Engineer: How does a binder grip a site that combines the polar backbone of a beta strand with greasy side chains on the helices beside it? The target is the 3-oxoacyl-[acyl-carrier-protein] reductase FabG from a Bacillota bacterium, and the design is a 68-residue minibinder.

Target: MLPEHSGKIINISSIWGLVGSANEVHYSTSKAAIIGMTKALAKELGPSNIQVNAIAPGVIETDMMKDMDSETIEMLKYETPLMRIGKPIDIAKCALFLASDGGDFITGQVISSNGGFIIN

Starting binder: SIPRIRVRFPNAKPGEIVTLVIRYRKGGKDKTVIITSPAELLPEVEIEVDADTDVIIEAPGAEITVEN

Backbone model:
């Protein structure tokens, strides 16, 4: 970043980086590492007016979930306080806010867009 | 002006981590946004930029659409 610059770094992690998931040790570890990196970079880059944050998505409807049966989908909705599975746009709106001037005093944080599936 | 920037990685596999860098000018200041994300979660970006200034987008392998 040059003088008179500002910068924002947004890293997409996962709720499993926050709380871990049984039988997903590697995945949980890799996503927790993103959170650790976010916090460290926020401290290192703050003096340069660069904010560094992570988004930890919950259960999000992607092409990878197309083959999931309807019973499993309904269970995930039932376990989510907002009574729905998230969509990519829910994550995008969170990222857009962090990238905007609204994110100017937010750094080193993990924002979990998860519909209440995990409350940490 | 408020361009809408959509970036898609048509050859990225599900879960593949991609990086998007946007450099622009607002209020007479240079700004940079960096997003690292699984390709399927990459957000559409709508940012306010100074008139008659360049927006530089770095996203190797991407298809980029800009609407003013």
């Amino acid at each position: 970043m040059l003088p008179e610059h500002s910068g924002k770094i947004i890293n997409i992690s996962s709720i499993w980086g926050l709380v871990g998931s049984a039988n997903e040790v590697h995945y949980s570890t890799s996503k927790a590492a993103i959170i650790g990196m976010t916090k460290a970079l926020a401290k290192e880059l703050g003096p340069s007016n660069i904010q560094v944050n992570a988004i930890a998505p919950g259960v999000i409807e992607t092409d990878m979930m197309k083959d999931m049966d309807s019973e499993t989908i309904e269970m995930l909705k039932y376990e989510t306080p907002l009574m729905r599975i998230g969509k990519p746009i829910d994550i995008a709106k969170c990222a857009l806010f962090l990238a905007s001037d609204g994110g100017d005093f937010i750094t080193g944080q993990v924002i979990s867009s998860n519909g209440g599936f995990i409350i940490n | 002006s408020i361009p809408r920037i959509r970036v898609r990685f048509p050859n990225a596999k599900p879960g593949e981590i991609v990086t998007l860098v946007i450099r622009y000018r607002k209020g007479g200041k240079d700004k940079t946004v960096i997003i690292t994300s699984p390709a399927e979660l990459l957000p559409e970006v709508e940012i306010e930029v100074d008139a008659d200034t360049d927006v530089i987008i770095e996203a190797p392998g991407a298809e980029i659409t800009v609407e003013n």

Analyst: The binder lays its third strand along target residues Ser6 to Ile12, pairing backbone to backbone. The following loop reaches target Ile60, Thr62, Ala92 and Ala95, while binder Lys26 and Lys31 form salt bridges with target Asp101. All structures and binding changes here are computed, with no measurement to confirm them.

Engineer: The first step is Glu16Gln/Thr36Asn. What do those binder residues touch?

Analyst: Loop residue Glu16 has no steady contact, while Thr36 pairs with the backbone of target Ile10 and Ile12 and hydrogen-bonds to Asn11. The step is predicted to improve binding, so it becomes the parent, the design that subsequent mutations build on. Asn36 keeps the same bonds. Its amide may suit Asn11 better, but neither mutation is tested alone.

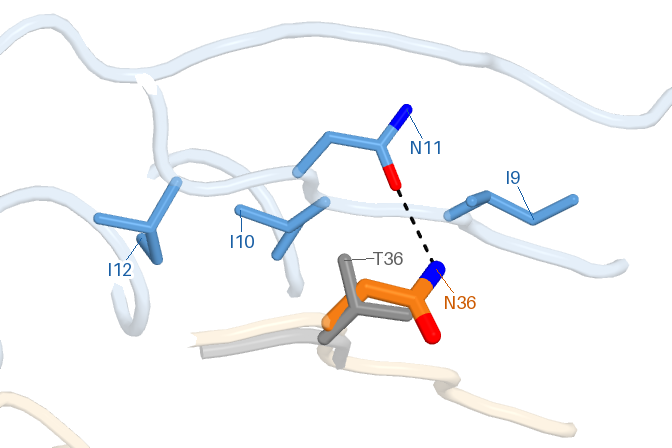
Thr36Asn beside target Ile9 to Ile12, with the old side chain gray, the new one orange and target residues blue. Each close-up shows one of several predicted models, with close polar atoms joined by dashes; some don't hold up in repeat predictions, and the text doesn't count them.

Engineer: What about Lys31Asp/Leu41Phe?

Analyst: Binder Lys31 bridges to target Asp101, and loop residue Leu41 rests on target Ile60. This pair is predicted to impair binding. Asp31 hydrogen-bonds to target Ser6, and Phe41 spreads across target Ile12, Pro57, Ile60, Thr62 and Ile91. Reversing the charge near Asp101 may cost more than that packing returns.

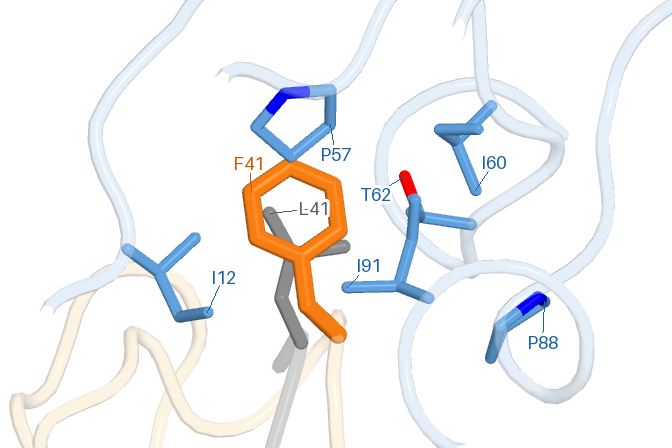
Leu41Phe among target Ile12, Pro57, Ile60, Thr62 and Ile91.

Engineer: And Lys26Phe/Glu44Arg?

Analyst: Lys26, on the second strand, also bridges to target Asp101, and loop residue Glu44 grazes target Ala92. Impaired binding is predicted. Phe26 only brushes Asp101, and Arg44 stays marginal. Both mutations alter charge, so the lost bridge cannot simply be blamed.

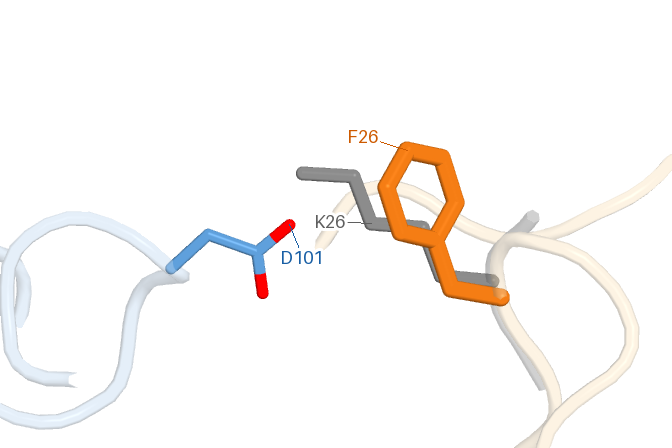
Lys26Phe near target Asp101.

Engineer: How does Asn36Thr/Ser37Ala fare?

Analyst: Asn36 bonds to target Ile10, Asn11 and Ile12, and its strand neighbor Ser37 lies against Ile12. The step is predicted to impair binding. Thr36 and Ala37 keep those contacts, leaving the loss unexplained, though it fits a preference for asparagine at 36.

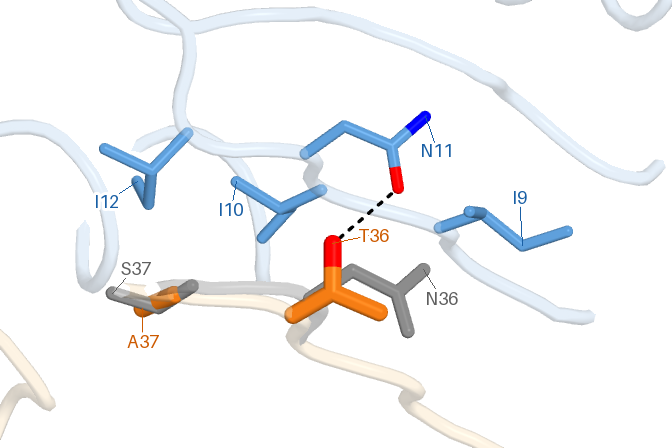
Asn36Thr/Ser37Ala along target Ile9 to Ile12.

Engineer: What does Tyr24Phe/Glu44Gly do?

Analyst: Tyr24, on the second strand, skims target Ala99, as Glu44 does target Ala92. Predicted binding is about unchanged, and the parent stays. Phe24 has no steady contact, and Gly44 brushes target Ile89 and Ala92. Both positions seem peripheral, and new hydrogen bonds elsewhere bring no evident gain.

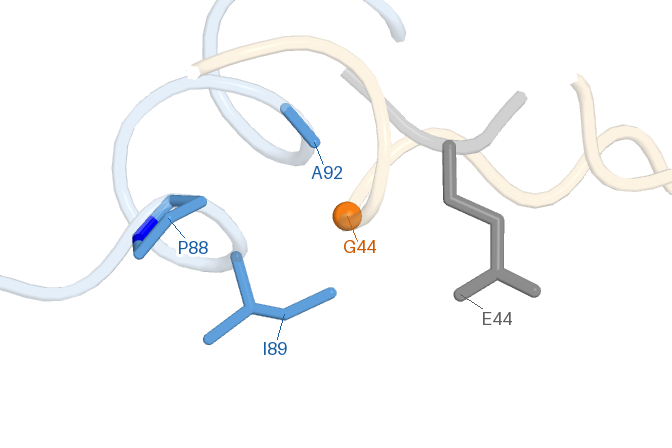
Glu44Gly near target Pro88, Ile89 and Ala92.

Engineer: Next is Asp30Asn/Val33Glu/Ile34Asp/Ile35Tyr, all on the third strand.

Analyst: Asp30 pairs with target Glu4 and Ser6, and Val33 meets target Ala99. Ile34 pairs with target Lys8 and Ile10 while leaning on Ile9, and Ile35 grazes Ile10. The mutations are predicted to impair binding severely, and no reliable bound arrangement emerges. Replacing strand-favoring hydrophobic residues with acids probably undermines both the strand and its packing.

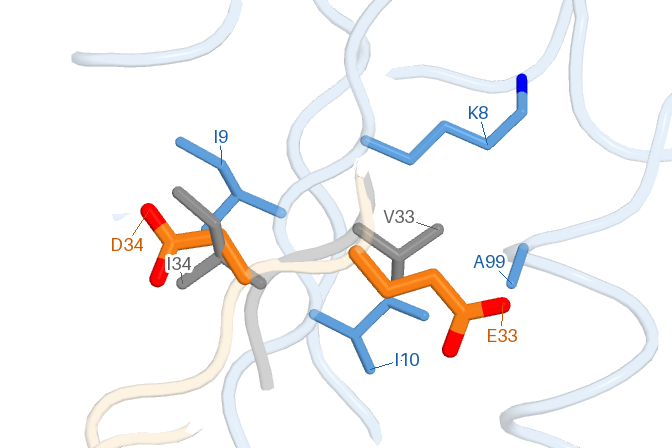
Ile34Asp/Val33Glu laid onto the parent's pose, beside target Lys8, Ile9, Ile10 and Ala99.

Engineer: What happens with Asn36Thr/Pro43Phe?

Analyst: Asn36 holds target Ile10 to Ile12, while loop residue Pro43 has no steady contact in this parent. The prediction is impaired binding. Thr36 keeps the hydrogen bonds and Phe43 gains target Ala92, so the contacts offer no explanation, but threonine at 36 again accompanies a loss.

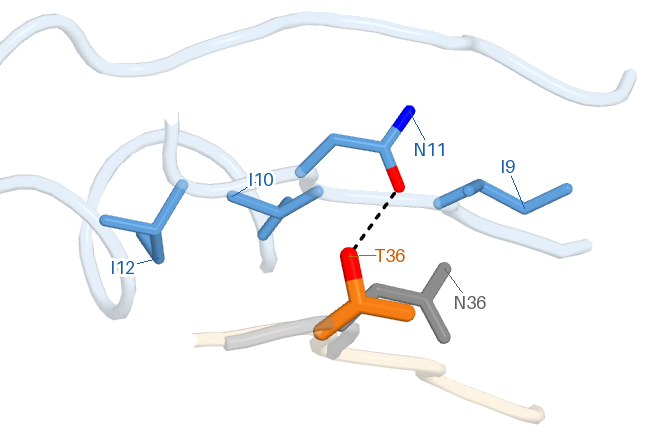
Asn36Thr beside target Ile9 to Ile12.

Engineer: And Ile17Thr/Lys26Gln, on the second strand?

Analyst: Ile17 lightly touches the target's Lys31, and Lys26 bridges to target Asp101. Binding is predicted to stay about level, so the parent is retained. Thr17 makes no steady contact, and Gln26 merely brushes Asp101, which suggests that the Lys26 bridge is dispensable.

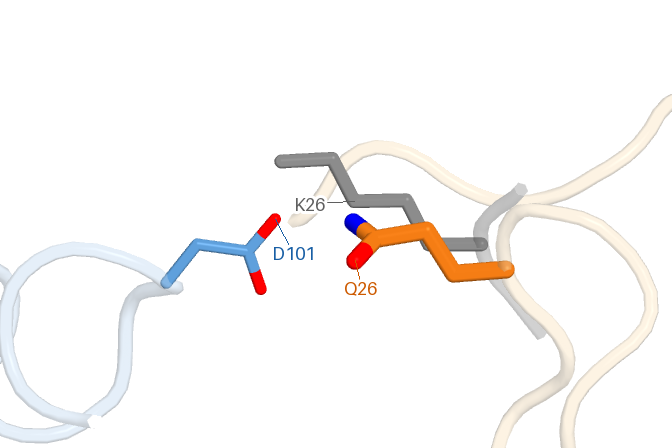
Lys26Gln near target Asp101.

Engineer: What of Lys29Asn/Ile34Tyr/Asn36Asp/Leu41Gly?

Analyst: Lys29 skims target Glu4, Ile34 and Asn36 pair with the target strand, and Leu41 rests on target Ile60. This step is predicted to impair binding greatly. The binder shifts, Asp36 loses the bonds to target Asn11 and Ile12, and binder Ser37 and Pro38 leave Ile12. Although Tyr34 keeps its contacts and Asn29 bonds to Glu4, Gly41 has no side chain to pack. The strand's far end probably comes loose.

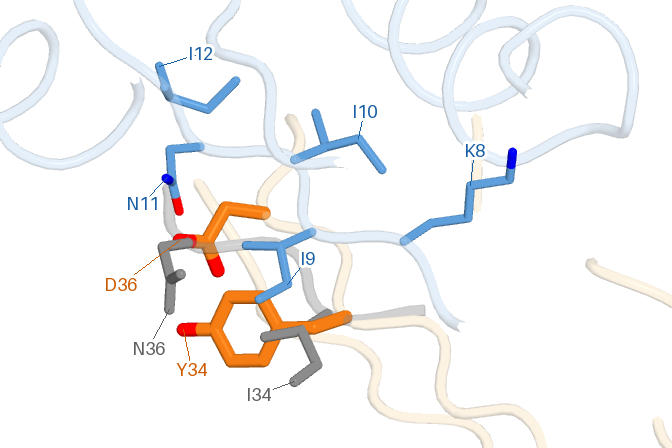
Ile34Tyr/Asn36Asp along target Lys8 to Ile12.

Engineer: How about Arg25His/Ile35Met?

Analyst: Arg25, on the second strand, has no steady contact, and Ile35 grazes target Ile10. Little change in binding is predicted, so neither mutation is kept. His25 stays clear of the target, and Met35 settles against Ile10, apparently without benefit.

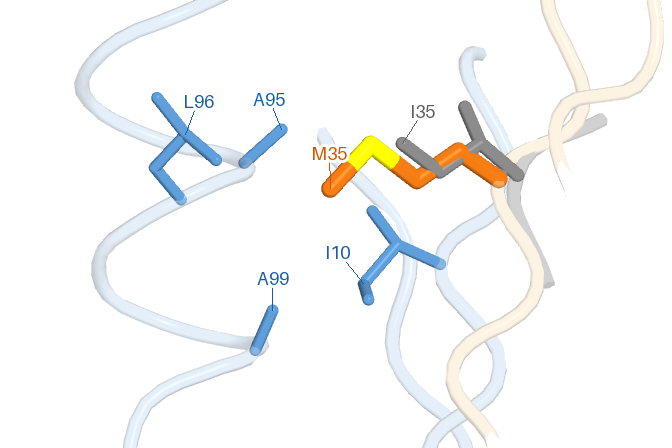
Ile35Met among target Ile10, Ala95, Leu96 and Ala99.

Engineer: What does Val33Trp/Ser37Phe do to the third strand?

Analyst: Val33 meets target Ala99, and Ser37 meets target Ile12. Binding is predicted to be badly impaired. Trp33 adds target Ile10 and Leu96, and Phe37 adds target Ile10, Ile91 and Ala95, but binder Leu41 loses Ile60. The rings may crowd the space between strand and helix.

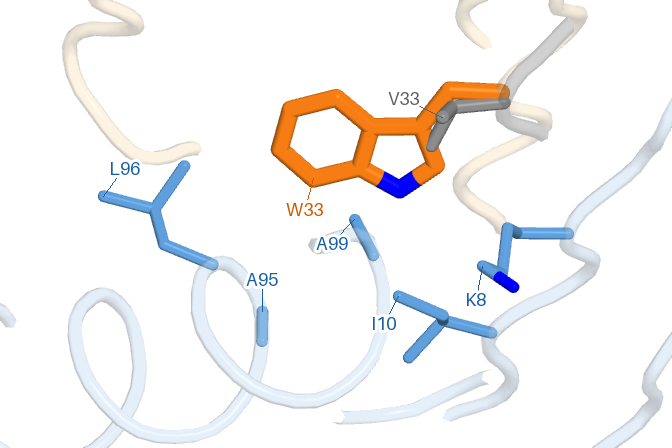
Val33Trp among target Lys8, Ile10, Ala95, Leu96 and Ala99.

Engineer: And Tyr24Trp/Val33Phe?

Analyst: Both old residues touch target Ala99, Tyr24 only faintly. The pair is predicted to impair binding sharply. Trp24 has no steady contact, while Phe33 presses on target Ile10 and Ala99. Two different rings at 33 now accompany large losses, suggesting limited room, though neither comes alone.

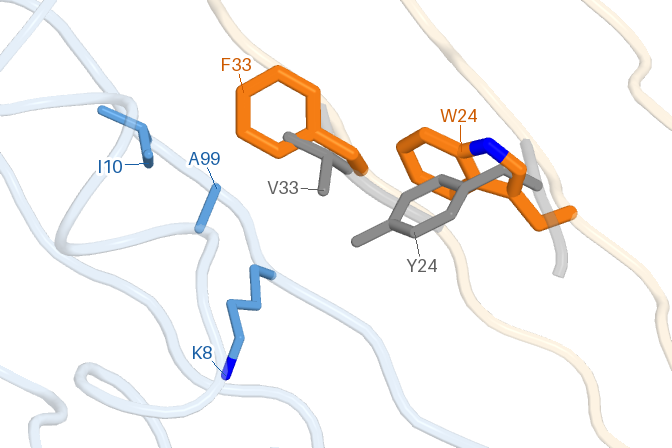
Val33Phe/Tyr24Trp near target Lys8, Ile10 and Ala99.

Engineer: Next is Lys29Ile/Pro38Phe, at opposite ends of the third strand.

Analyst: Lys29 skims target Glu4, and Pro38 rests on target Ile12. This step is predicted to improve binding and becomes the parent. Ile29 lies against target His5, and Phe38 keeps Ile12. Binder Leu41 trades target Ile60 for Ile91, Pro43 gains target Leu96, and Ser37 leaves Ile12. The strand's ends may accommodate added hydrophobic surface better than its middle, though the credit cannot be divided.

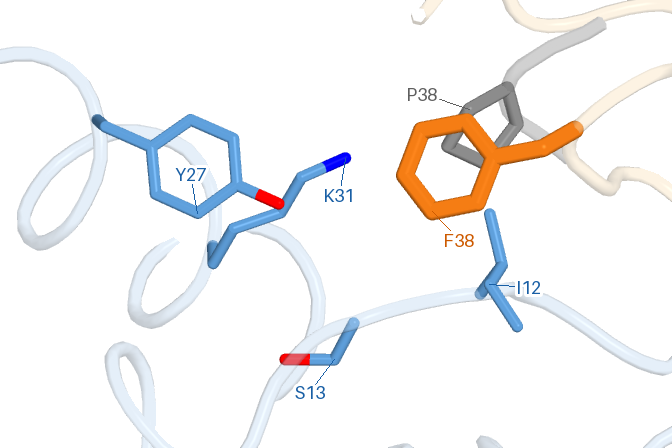
Pro38Phe among target Ile12, Ser13, Tyr27 and Lys31.

Engineer: What about Ile5Val/Thr65Glu?

Analyst: These sit on the first and sixth strands, with no steady target contact. They are predicted to impair binding. Neither new residue engages the target, so the contacts do not explain it.

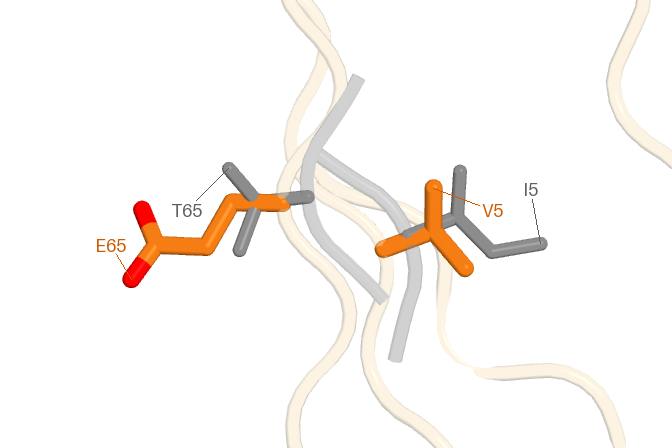
Ile5Val/Thr65Glu, with no target residue close enough to draw.

Engineer: And Pro3Ile/Glu58Arg/Ala62Gly/Thr65Glu?

Analyst: Ala62 is in a loop and the others are on strands, all without steady target contact. Improved binding is predicted, and all four mutations enter the parent. The new residues also stay off the target, while Phe38 gains the target's Lys31 and Val33 loses target Ala99. The effect may be indirect, through the binder's fold. Glu65 appears in both a loss and a gain, so its role is unclear.

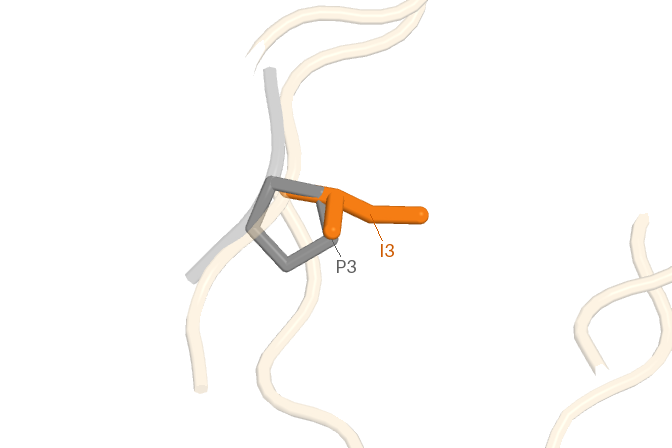
Pro3Ile, with no target residue close enough to draw.

Engineer: How does Phe38Ile/Glu40Tyr/Pro43Ile/Glu44Asp fare?

Analyst: Phe38 touches target Ile12 and Lys31, and loop residue Glu40 meets target Thr62. Pro43 covers target Ala92, Ala95 and Leu96, the last of which Glu44 grazes. The step is predicted to impair binding heavily. Tyr40 keeps Thr62 and Asp44 stays marginal, but Ile38 loses Ile12 and Ile43 leaves the helix. Losing both hydrophobic patches is a plausible cause.

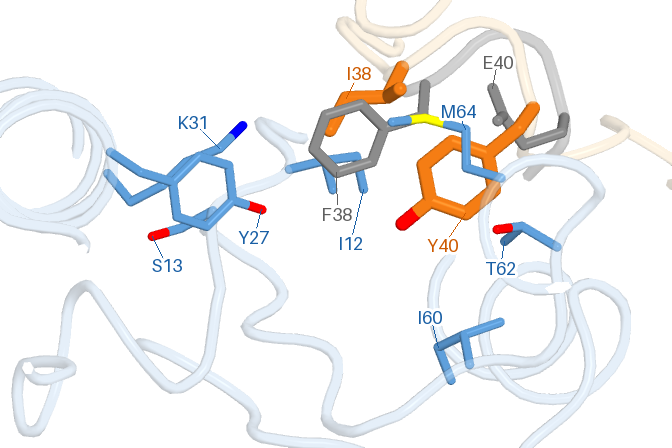
Glu40Tyr/Phe38Ile near target Ile12, Lys31, Ile60 and Thr62.

Engineer: What happens with Lys31Arg/Asn36Thr?

Analyst: Binder Lys31 bridges to target Asp101, and Asn36 bonds to target Ile10, Asn11 and Ile12. The prediction is greatly impaired binding. Arg31 keeps the bridge, but Thr36 loses Asn11, and binder Phe38, Leu41 and Pro43 lose target Ile12, Ile91 and Leu96, respectively. Asparagine may help position the strand's end and the loop, although arginine could share the blame.

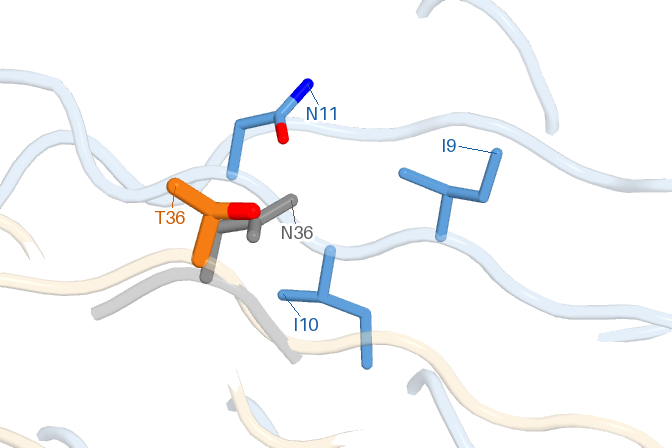
Asn36Thr beside target Ile9, Ile10 and Asn11.

Engineer: And Ile35Thr/Glu40Val?

Analyst: Ile35 brushes target Ile10, and Glu40 lies against target Thr62. These mutations are predicted to impair binding severely, and the complex has no dependable geometry. Ile35 may support the strand more than its light contact implies, or valine may distort the loop.

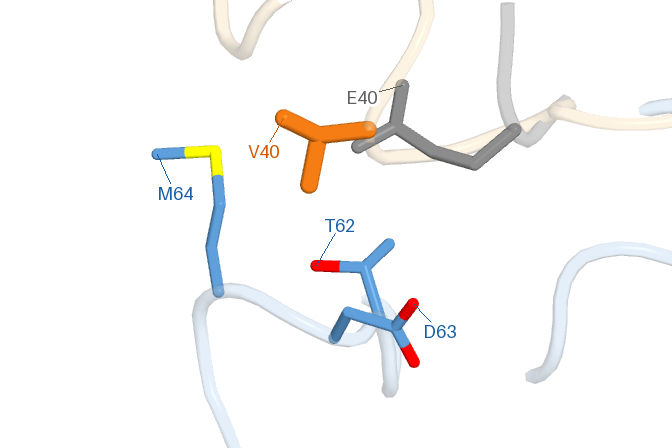
Glu40Val laid onto the parent's pose, near target Thr62, Asp63 and Met64.

Engineer: Which design comes out best overall?

Analyst: The one carrying Pro3Ile/Glu16Gln/Lys29Ile/Thr36Asn/Pro38Phe/Glu58Arg/Ala62Gly/Thr65Glu. It is predicted to bind far better than the start, with a confidently modelled interface.

Final binder: SIIRIRVRFPNAKPGQIVTLVIRYRKGGIDKTVIINSFAELLPEVEIEVDADTDVIIRAPGGEIEVEN

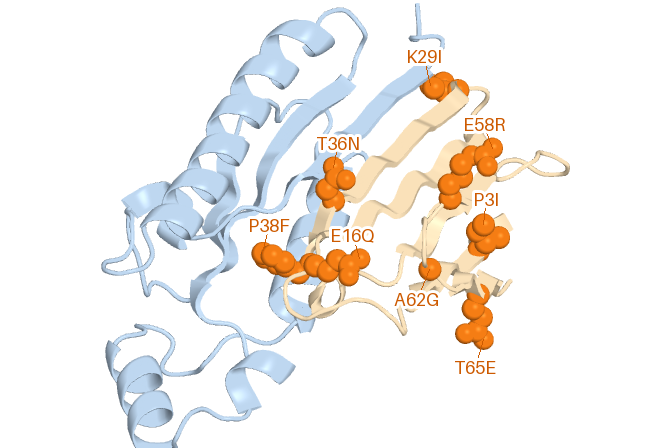
The final complex, with the target pale blue, the binder pale orange and side chains that differ from the start as orange spheres.

Engineer: So what does this target want from a binder?

Analyst: The predictions favor a strand whose residues 30, 32, 34 and 36 pair with the target backbone from Glu4 to Ile12. Along it, they favor Ile34 against target Ile9, Asn36 bonded to target Asn11, and lysine at binder 31 facing target Asp101. Hydrophobic side chains suit the ends, with Ile29 on target His5 and Phe38 on target Ile12 and Lys31. In the loop, Glu40 meets target Thr62, while Leu41 and Pro43 cover the target helix from Pro88 to Leu96.

Since mutations come in groups, the cautions are inferences. The predictions favor keeping 33 small and 33 to 35 hydrophobic, and avoiding acids at 31, 33, 34 and 36, rings at 33 and 37, and threonine at 36.